A protein surface made of β-strands poses a particular chemical problem when glutamates and lysines lie among its leucines and isoleucines. A binder has to cover the nonpolar groups without stripping water from charges that it cannot compensate. Here the surface belongs to a bacterial OsmC family protein, and the binder is a nanobody. The structures and outcomes below are predictions from a structural model, plausible but untested by experiment.

Target sequence: MESKVVWKGGMAFTGSVAGSGYLIPLDSDEEVGGRDLGFRPLQLFAIGLVGCTGMDVISILQKKRVEVTDFEVSAEIERAEQHPKIFTKILLTYKVTGKNIYRKDVERAVELSENKYCPAQAMLVKSAEISHQIIIEEKE

Starting nanobody: QVQLQESGGGLVQPGGSLRLSCAASGSDIRLYIVGWYRQPPGKQREWVATIFTAGSTLYADSVKGRFAISRDNAKNTVYLQMNDLKPEDTAVYYCNAKRFREESWGQGTQVTVSS

Co-folded model of the target and the binder:
Amino acid sequence: MESKVVWKGGMAFTGSVAGSGYLIPLDSDEEVGGRDLGFRPLQLFAIGLVGCTGMDVISILQKKRVEVTDFEVSAEIERAEQHPKIFTKILLTYKVTGKNIYRKDVERAVELSENKYCPAQAMLVKSAEISHQIIIEEKE
Amino acid sequence: QVQLQESGGGLVQPGGSLRLSCAASGSDIRLYIVGWYRQPPGKQREWVATIFTAGSTLYADSVKGRFAISRDNAKNTVYLQMNDLKPEDTAVYYCNAKRFREESWGQGTQVTVSS
């Protein structure tokens, strides 16, 4: 994996990964001279985490033929008070909407992501405490 | 550990309104993701609405447009405004507060919608 950011003036950067064809805007807030026109770099860590475990969970549920009609994963994050202000505590919220959703199936998928498949969680648990909750919305 | 007390339940006619309160003590409710859940008679507890620490909200489809979750930081309280109530909204309503590994539930408040 080959990645780079290219400075675009001020605090703005454009991020890319070789071969992907996608560009990600980075910027800072106005307090440090940015124009708030992109993600802060650390926000991408958070998005990478919820995306990584989100892909694990939806893949596992699909293999189990669970009828998922909507799915989202969010993170609540606490950071250290002193520099470097790393992530210290993370709460993941998995919201699964669908028909005949059994909590045990969702719990198993989350546990497999947490313990086996998610490299983002595996890296972040070395410096942060990670916990989760599951919200299920049963459709008729 | 935060302690939660629900109130505001009662008997109401279809189409009526109620506001539930989830009063928090022992900690600042702003630090918690707060959810409302309900348990209809003879059914499992089901999710109703959530307010996240930054203020964003999620609603179950069955209540969207009729219910509104809100937070009053000065009163350390989360509300569920319930409008256009239907008989199928009859349940014991619980609030839940989650902060990392900490989780607390209230004791519940009964809402009954009948003509």

Residues are numbered sequentially along each chain, not by an antibody convention. Every trial mutates the template, the best nanobody so far, and is compared with it.

The first trial, Arg101→Gly in CDR3, scores below the template. Arg101 rests against the target's Glu129 and forms a salt bridge with it, which glycine cannot do. The backbone hydrogen bond to the target's Ser131 passes from Phe100 to Gly101, and Lys98 gains a bond to the backbone of the target's His132. These shifts suggest that a flexible glycine here unsettles the loop.

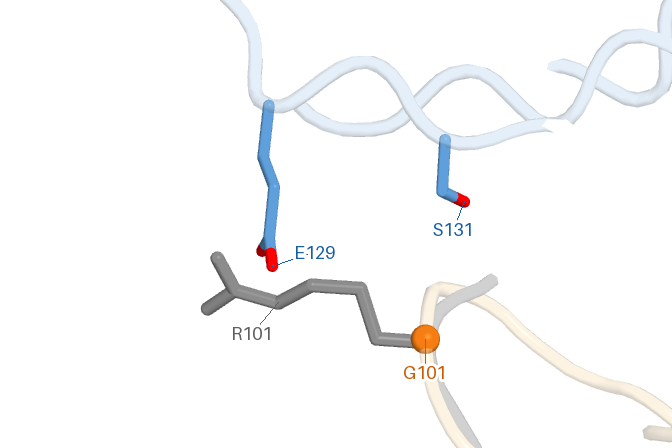
Arg101→Gly near Glu129 and Ser131, with the old side chain in gray, the new residue in orange and the target's residues in blue. These views use one predicted model apiece and draw its polar contacts as dashes; the discussion ignores those that don't recur across predictions.

With Tyr59→Val in CDR2 and Lys98→Gly in CDR3, predicted affinity decreases. Tyr59 only grazes the target's Glu137, and valine makes no lasting contact. Lys98 lies against the target's Leu91 and Gln133, whereas glycine scarcely reaches Leu91. Losing lysine's long hydrocarbon stem is the likelier cost, and a new contact between Leu58 and the target's Lys95 does not offset it.

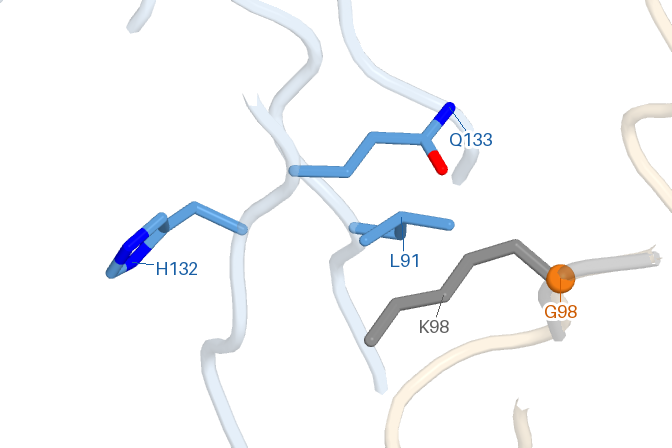
Lys98→Gly with the target's Leu91, His132 and Gln133.

Thr53→Phe and Leu58→Lys in CDR2, together with Arg101→His, underperform badly in silico. The model finds no reliable placement for this variant. In the template, Thr53 hydrogen-bonds to the target's Glu76 and Leu58 leans on its Glu72. An aromatic ring may fit poorly beside Glu76, but no single mutation can be blamed.

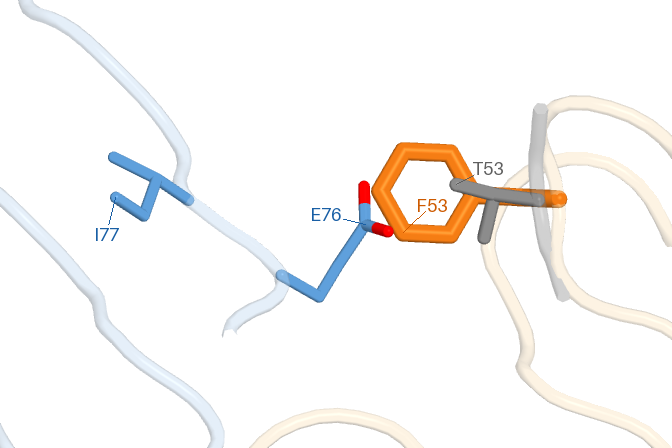
Thr53→Phe near the target's Glu76 and Ile77, laid onto the template's pose.

Phe100→Met with Arg101→Ile scores far below the template, and the binding mode becomes uncertain. Phe100 in CDR3 spreads over the target's Glu78, Lys89, Ile90 and Leu91. Methionine is also nonpolar but probably cannot reproduce that flat, rigid cover, while isoleucine cannot pair with Glu129.

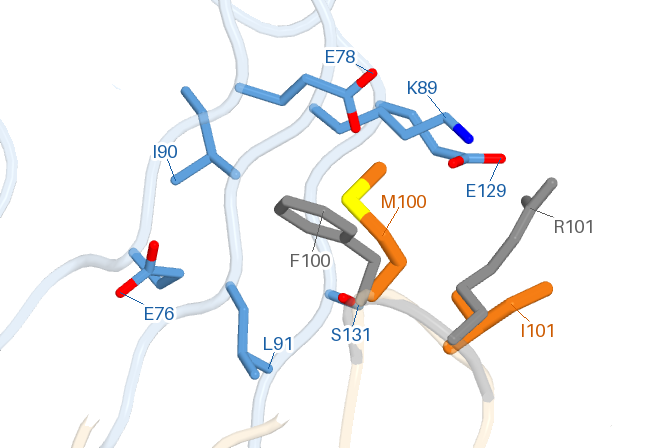
Phe100→Met and Arg101→Ile, laid onto the template's pose, near the target's Glu78, Lys89, Leu91 and Glu129.

Combining Lys98→Gly with Phe100→Tyr sharply decreases predicted affinity. No dependable pose emerges. Both original side chains touch the target's Leu91, so removing one and adding a polar hydroxyl to the other may disrupt their shared patch.

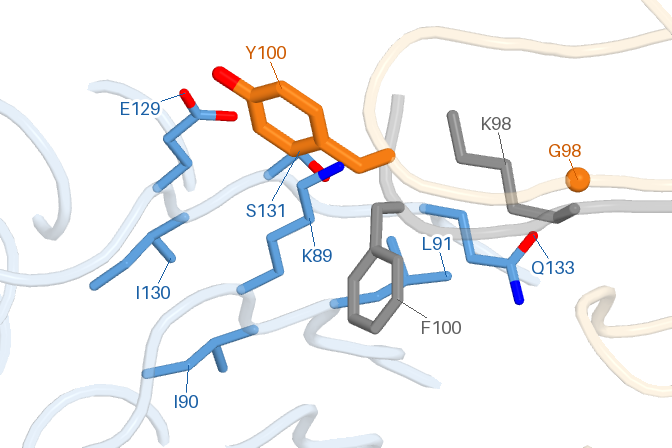
Phe100→Tyr and Lys98→Gly with the target's Lys89, Leu91, Ser131 and Gln133.

Thr53→Tyr with Arg101→Asn is much inferior by the score, and the model cannot settle on a complex. The template's links to both Glu76 and Glu129 of the target are altered at once. A second poor result with a ring at position 53 hints at crowding, although neither ring is tested alone.

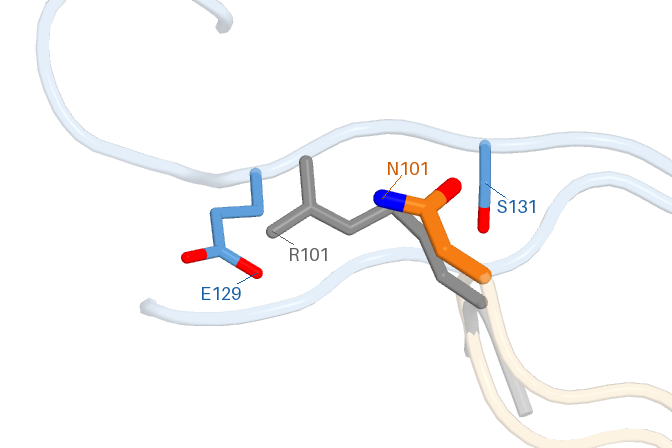
Arg101→Asn near the target's Glu129 and Ser131.

Ala54→Arg in CDR2 with Lys98→Glu heavily underperforms in silico, leaving the pose unresolved. Ala54 has no regular partner on the target. Glutamate at 98 shortens the side chain that covers the target's Leu91 and Gln133 and brings negative charge toward a face rich in glutamates, either of which could be costly.

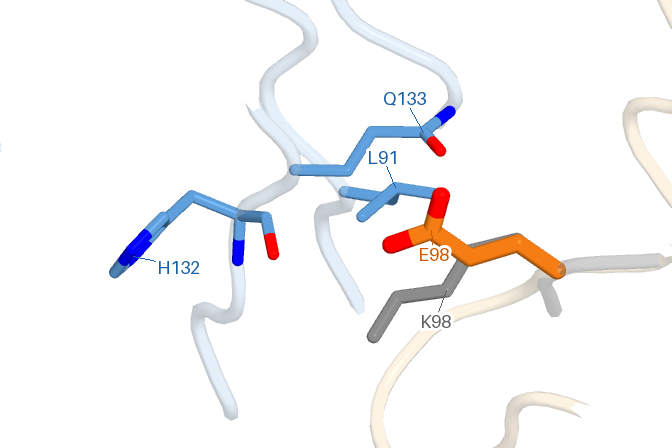
Lys98→Glu near the target's Leu91, His132 and Gln133, laid onto the template's pose.

Arg30→Lys in CDR1 with Glu102→Asp in CDR3 scores above the template and replaces it. Each mutation keeps its charge on a shorter side chain. Neither position holds a steady contact with the target before or after, so the contacts leave the gain unexplained.

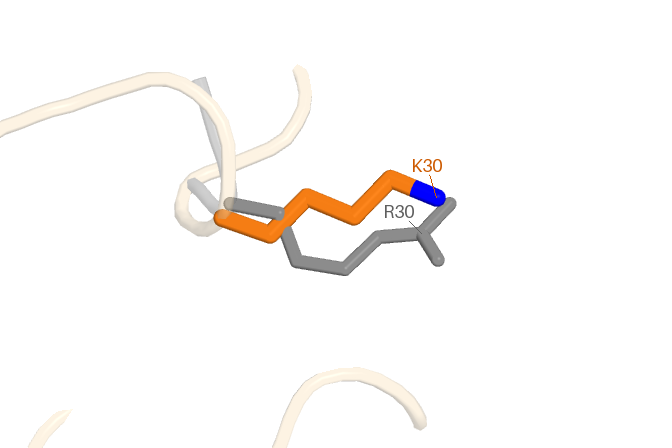
Arg30→Lys, with no target residue close enough to be drawn.

Ile33→Val in CDR1 leaves predicted affinity essentially unchanged, and the template stays. Its Ile33 only brushes the target's Glu76, Leu91, Thr93 and Gln133, while the smaller valine settles against Glu76. Meanwhile Arg99 loses a salt bridge to the target's Glu78, and Phe100 loses contact with Glu76. The gain and losses may simply cancel.

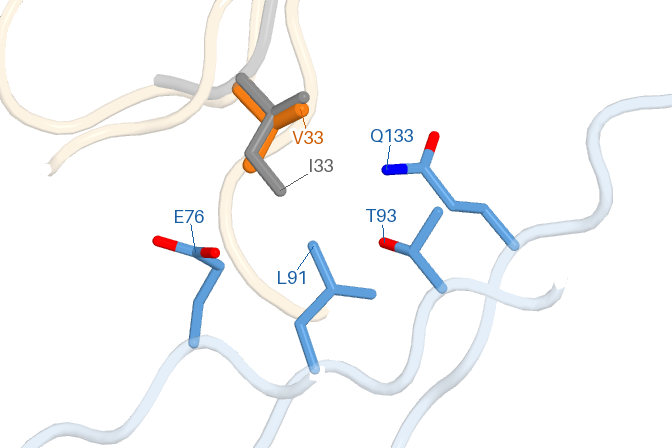
Ile33→Val with the target's Glu76, Leu91, Thr93 and Gln133.

Lys30→Arg, Ile33→Val and Leu58→Phe together score far below the template. Val33 again meets the target's Glu76, as now does Phe52, while Phe100 withdraws from it. Phe58 hardly reaches the target's Glu72, on which leucine sits well. Since valine alone is neutral, suspicion falls on the ring at 58 and the restored Arg30.

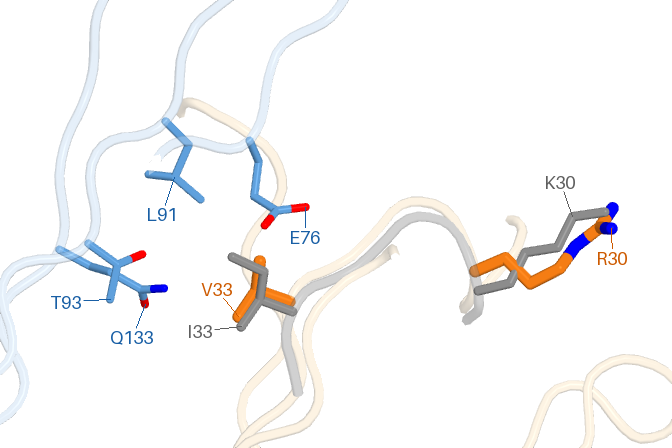
Ile33→Val and Lys30→Arg, shown with the target's Glu76, Leu91, Thr93 and Gln133.

Arg99→Gly in CDR3 increases predicted affinity and becomes the template. The salt bridge to the target's Glu78 disappears, and glycine merely skims its Leu91 and Ser131. Yet Ile33 now presses on Glu76 and Leu91, and Thr50 in CDR2 on the target's Ile135, although Arg101 lies less closely against Glu129. Removing a bulky side chain seems to let the surfaces close up, which can be worth more than an ion pair competing with water.

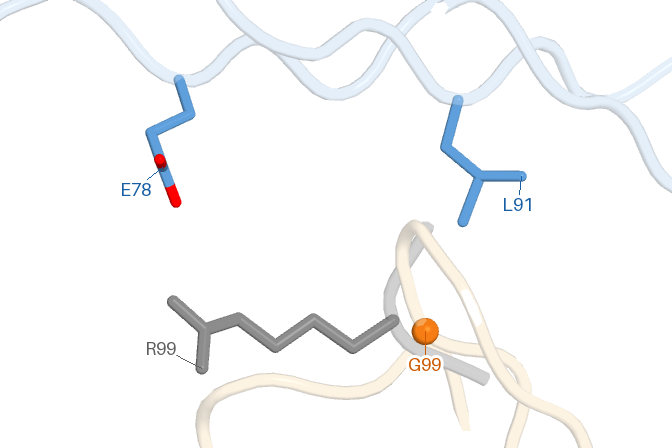
Arg99→Gly with the target's Glu78 and Leu91.

Phe52→Met in CDR2 is inferior by the score. The ring rests on the target's Thr93, whereas methionine lies against Glu76, with which Thr53 gains a backbone hydrogen bond. Covering Thr93 with a rigid ring appears to matter more than these additions.

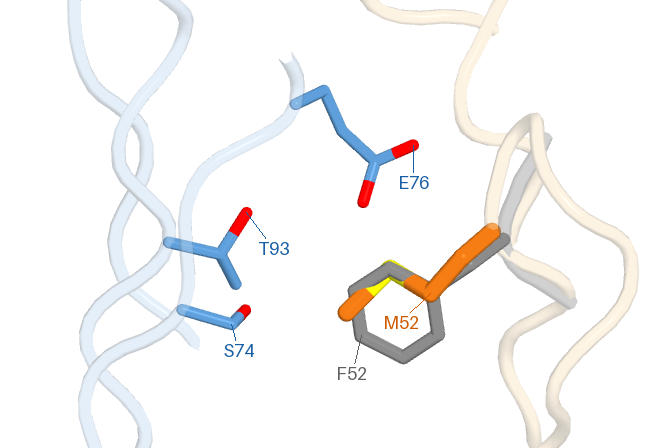
Phe52→Met with the target's Ser74, Glu76 and Thr93.

Predicted affinity falls steeply with Ile33→Leu and Lys98→Leu, and no convincing pose remains. Ile33 and Lys98 both touch the target's Leu91. Leucine branches farther out than isoleucine and lacks lysine's reach and charge, so shape may matter more here than hydrophobicity alone.

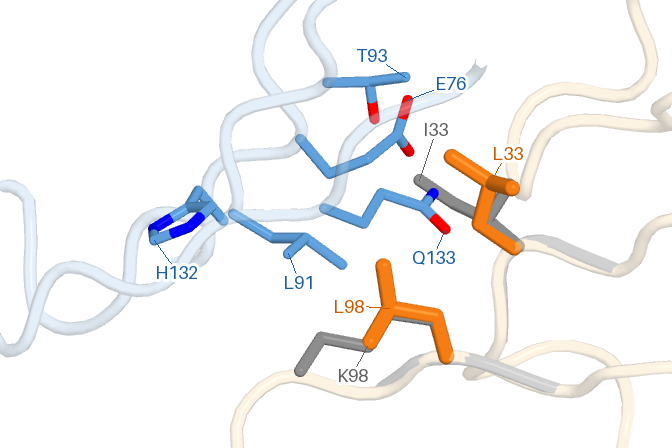
Ile33→Leu and Lys98→Leu, laid onto the template's pose, near the target's Glu76, Leu91 and Gln133.

Phe100→Val underperforms in silico. In this template the ring spans the target's Glu76, Ile77, Glu78, Lys89, Ile90 and Leu91, while valine reaches only Lys89 and Glu129. The backbone hydrogen bond to Ser131 survives, and Thr53 gains one with Glu76, which points to lost side-chain coverage as the cause.

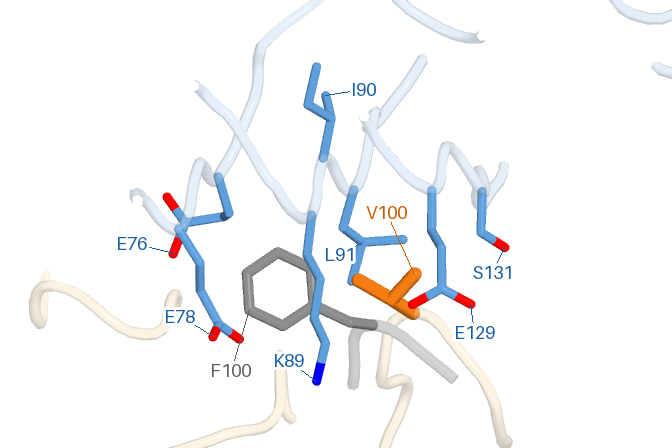
Phe100→Val with the target's Glu76, Glu78, Lys89, Leu91 and Glu129.

Ile33→Arg, Gly99→Arg and, in CDR3, Glu103→Pro score far below the template. The model cannot place this nanobody with confidence. Arginine at 33 puts a long, charged group where isoleucine meets the target's Leu91, and arginine at 99 reverses an earlier gain. Glu103 has no stable target contact, but proline could distort the loop.

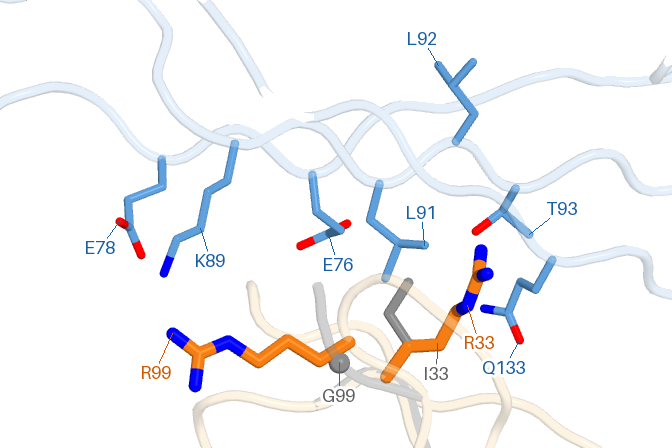
Ile33→Arg and Gly99→Arg, laid onto the template's pose, near the target's Glu76, Glu78 and Leu91.

The combination of Thr50→Ile, Phe52→Met and Arg101→Ser is greatly inferior by the score. Ile50 keeps threonine's contact with the target's Ile135, but Met52 only grazes Ser74, Glu76 and Thr93. Ser101 loses contact altogether, giving up the salt bridge to Glu129 while removing a positive charge near the target's Lys89. Met52 is unfavorable alone, and the other mutations may deepen the loss.

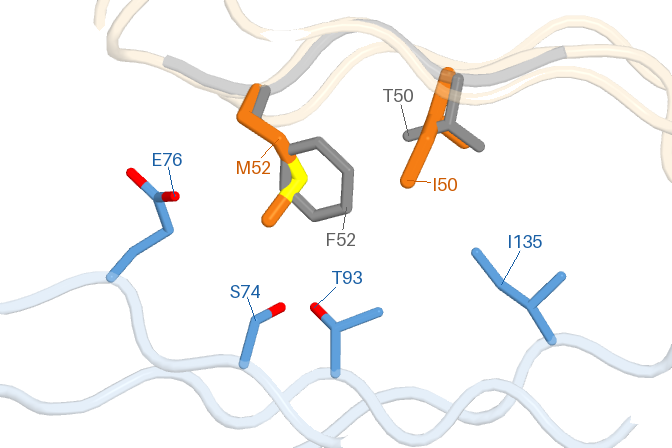
Phe52→Met and Thr50→Ile with the target's Ser74, Glu76, Thr93 and Ile135.

For Leu58→Ile, Phe100→Trp and Arg101→Lys, predicted affinity decreases. Ile58 trades the target's Glu72 for Lys95, and Lys101 makes only slight contact with Glu129. Trp100 keeps the backbone bond to Ser131 but rests on Lys89 alone, so the larger ring apparently fails to sit where phenylalanine does. Thr53 again gains a backbone bond with Glu76, without making up the difference.

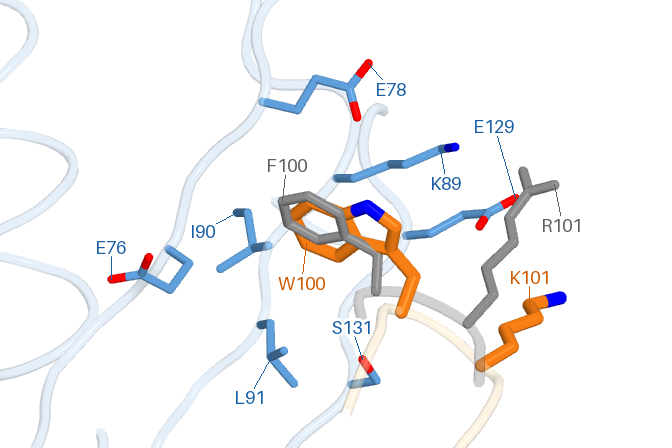
Phe100→Trp and Arg101→Lys with the target's Lys89, Leu91, Glu129 and Ser131.

Ile33→Val, Thr53→Met and Arg101→His together outperform the template in silico and are kept. Val33 stays on the target's Glu76 but leaves Leu91. Met53 also lies against Glu76, with a backbone hydrogen bond in place of threonine's bond, and its flexible chain may adapt where rings could not. His101 only brushes the target's Lys89, giving up the Glu129 salt bridge but probably easing the repulsion between arginine and that lysine. The credit cannot be divided among the mutations.

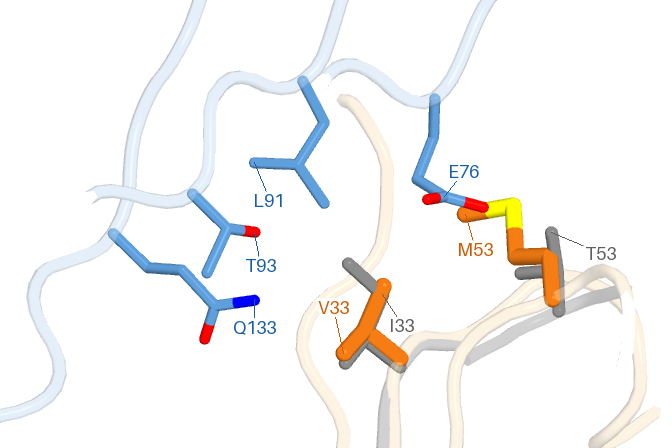
Ile33→Val and Thr53→Met with the target's Glu76, Leu91, Thr93 and Gln133.

This variant is the best overall. It carries Arg30→Lys, Ile33→Val, Thr53→Met, Arg99→Gly, Arg101→His and Glu102→Asp, scores far above the starting nanobody and has a confidently modelled interface.

Final nanobody: QVQLQESGGGLVQPGGSLRLSCAASGSDIKLYVVGWYRQPPGKQREWVATIFMAGSTLYADSVKGRFAISRDNAKNTVYLQMNDLKPEDTAVYYCNAKGFHDESWGQGTQVTVSS

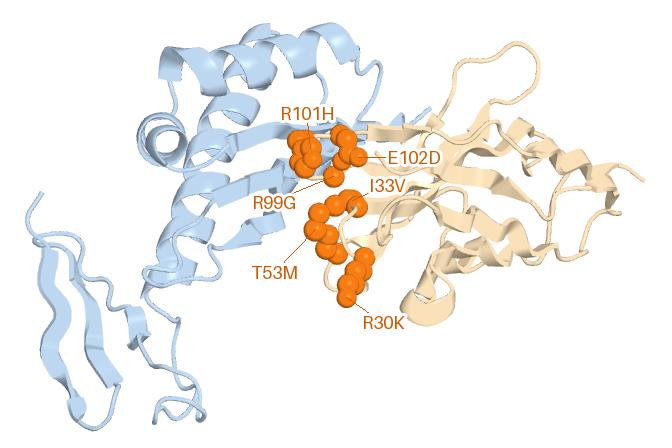
The final complex, with the target in pale blue, the nanobody in pale orange and side chains that differ from the start as orange spheres.

For this target, the predictions favor close packing across the strands over keeping every salt bridge. In CDR3 they favor phenylalanine at 100, covering the target's Glu76 to Glu78 and Lys89 to Leu91 while its backbone bonds to Ser131. Beside it they favor glycine at 99 and a long lysine at 98, against the target's Leu91 and Gln133. Histidine serves at 101, at least alongside Val33 and Met53.

Around the target's Glu76, the predictions favor a compact β-branched residue at 33, flexible methionine at 53 and phenylalanine at 52, which also covers Thr93. The binder's Leu58 and Thr50 extend the contact to Glu72 and Ile135. In the framework, Trp47 lies on the target's Lys95, Ile135 and Glu137, Ala60 touches Glu137, and Asp61 makes a backbone bond with Glu137 and a salt bridge to Lys139, though these positions are never varied.

The clearest things to avoid, by prediction, are valine at 100, methionine at 52, glycine at 101 and bulky arginine at 99. Other replacements for Phe100, the loss of Lys98, rings at 53 or 58, and leucine or arginine at 33 are also disfavored, but only on the evidence of combined mutations.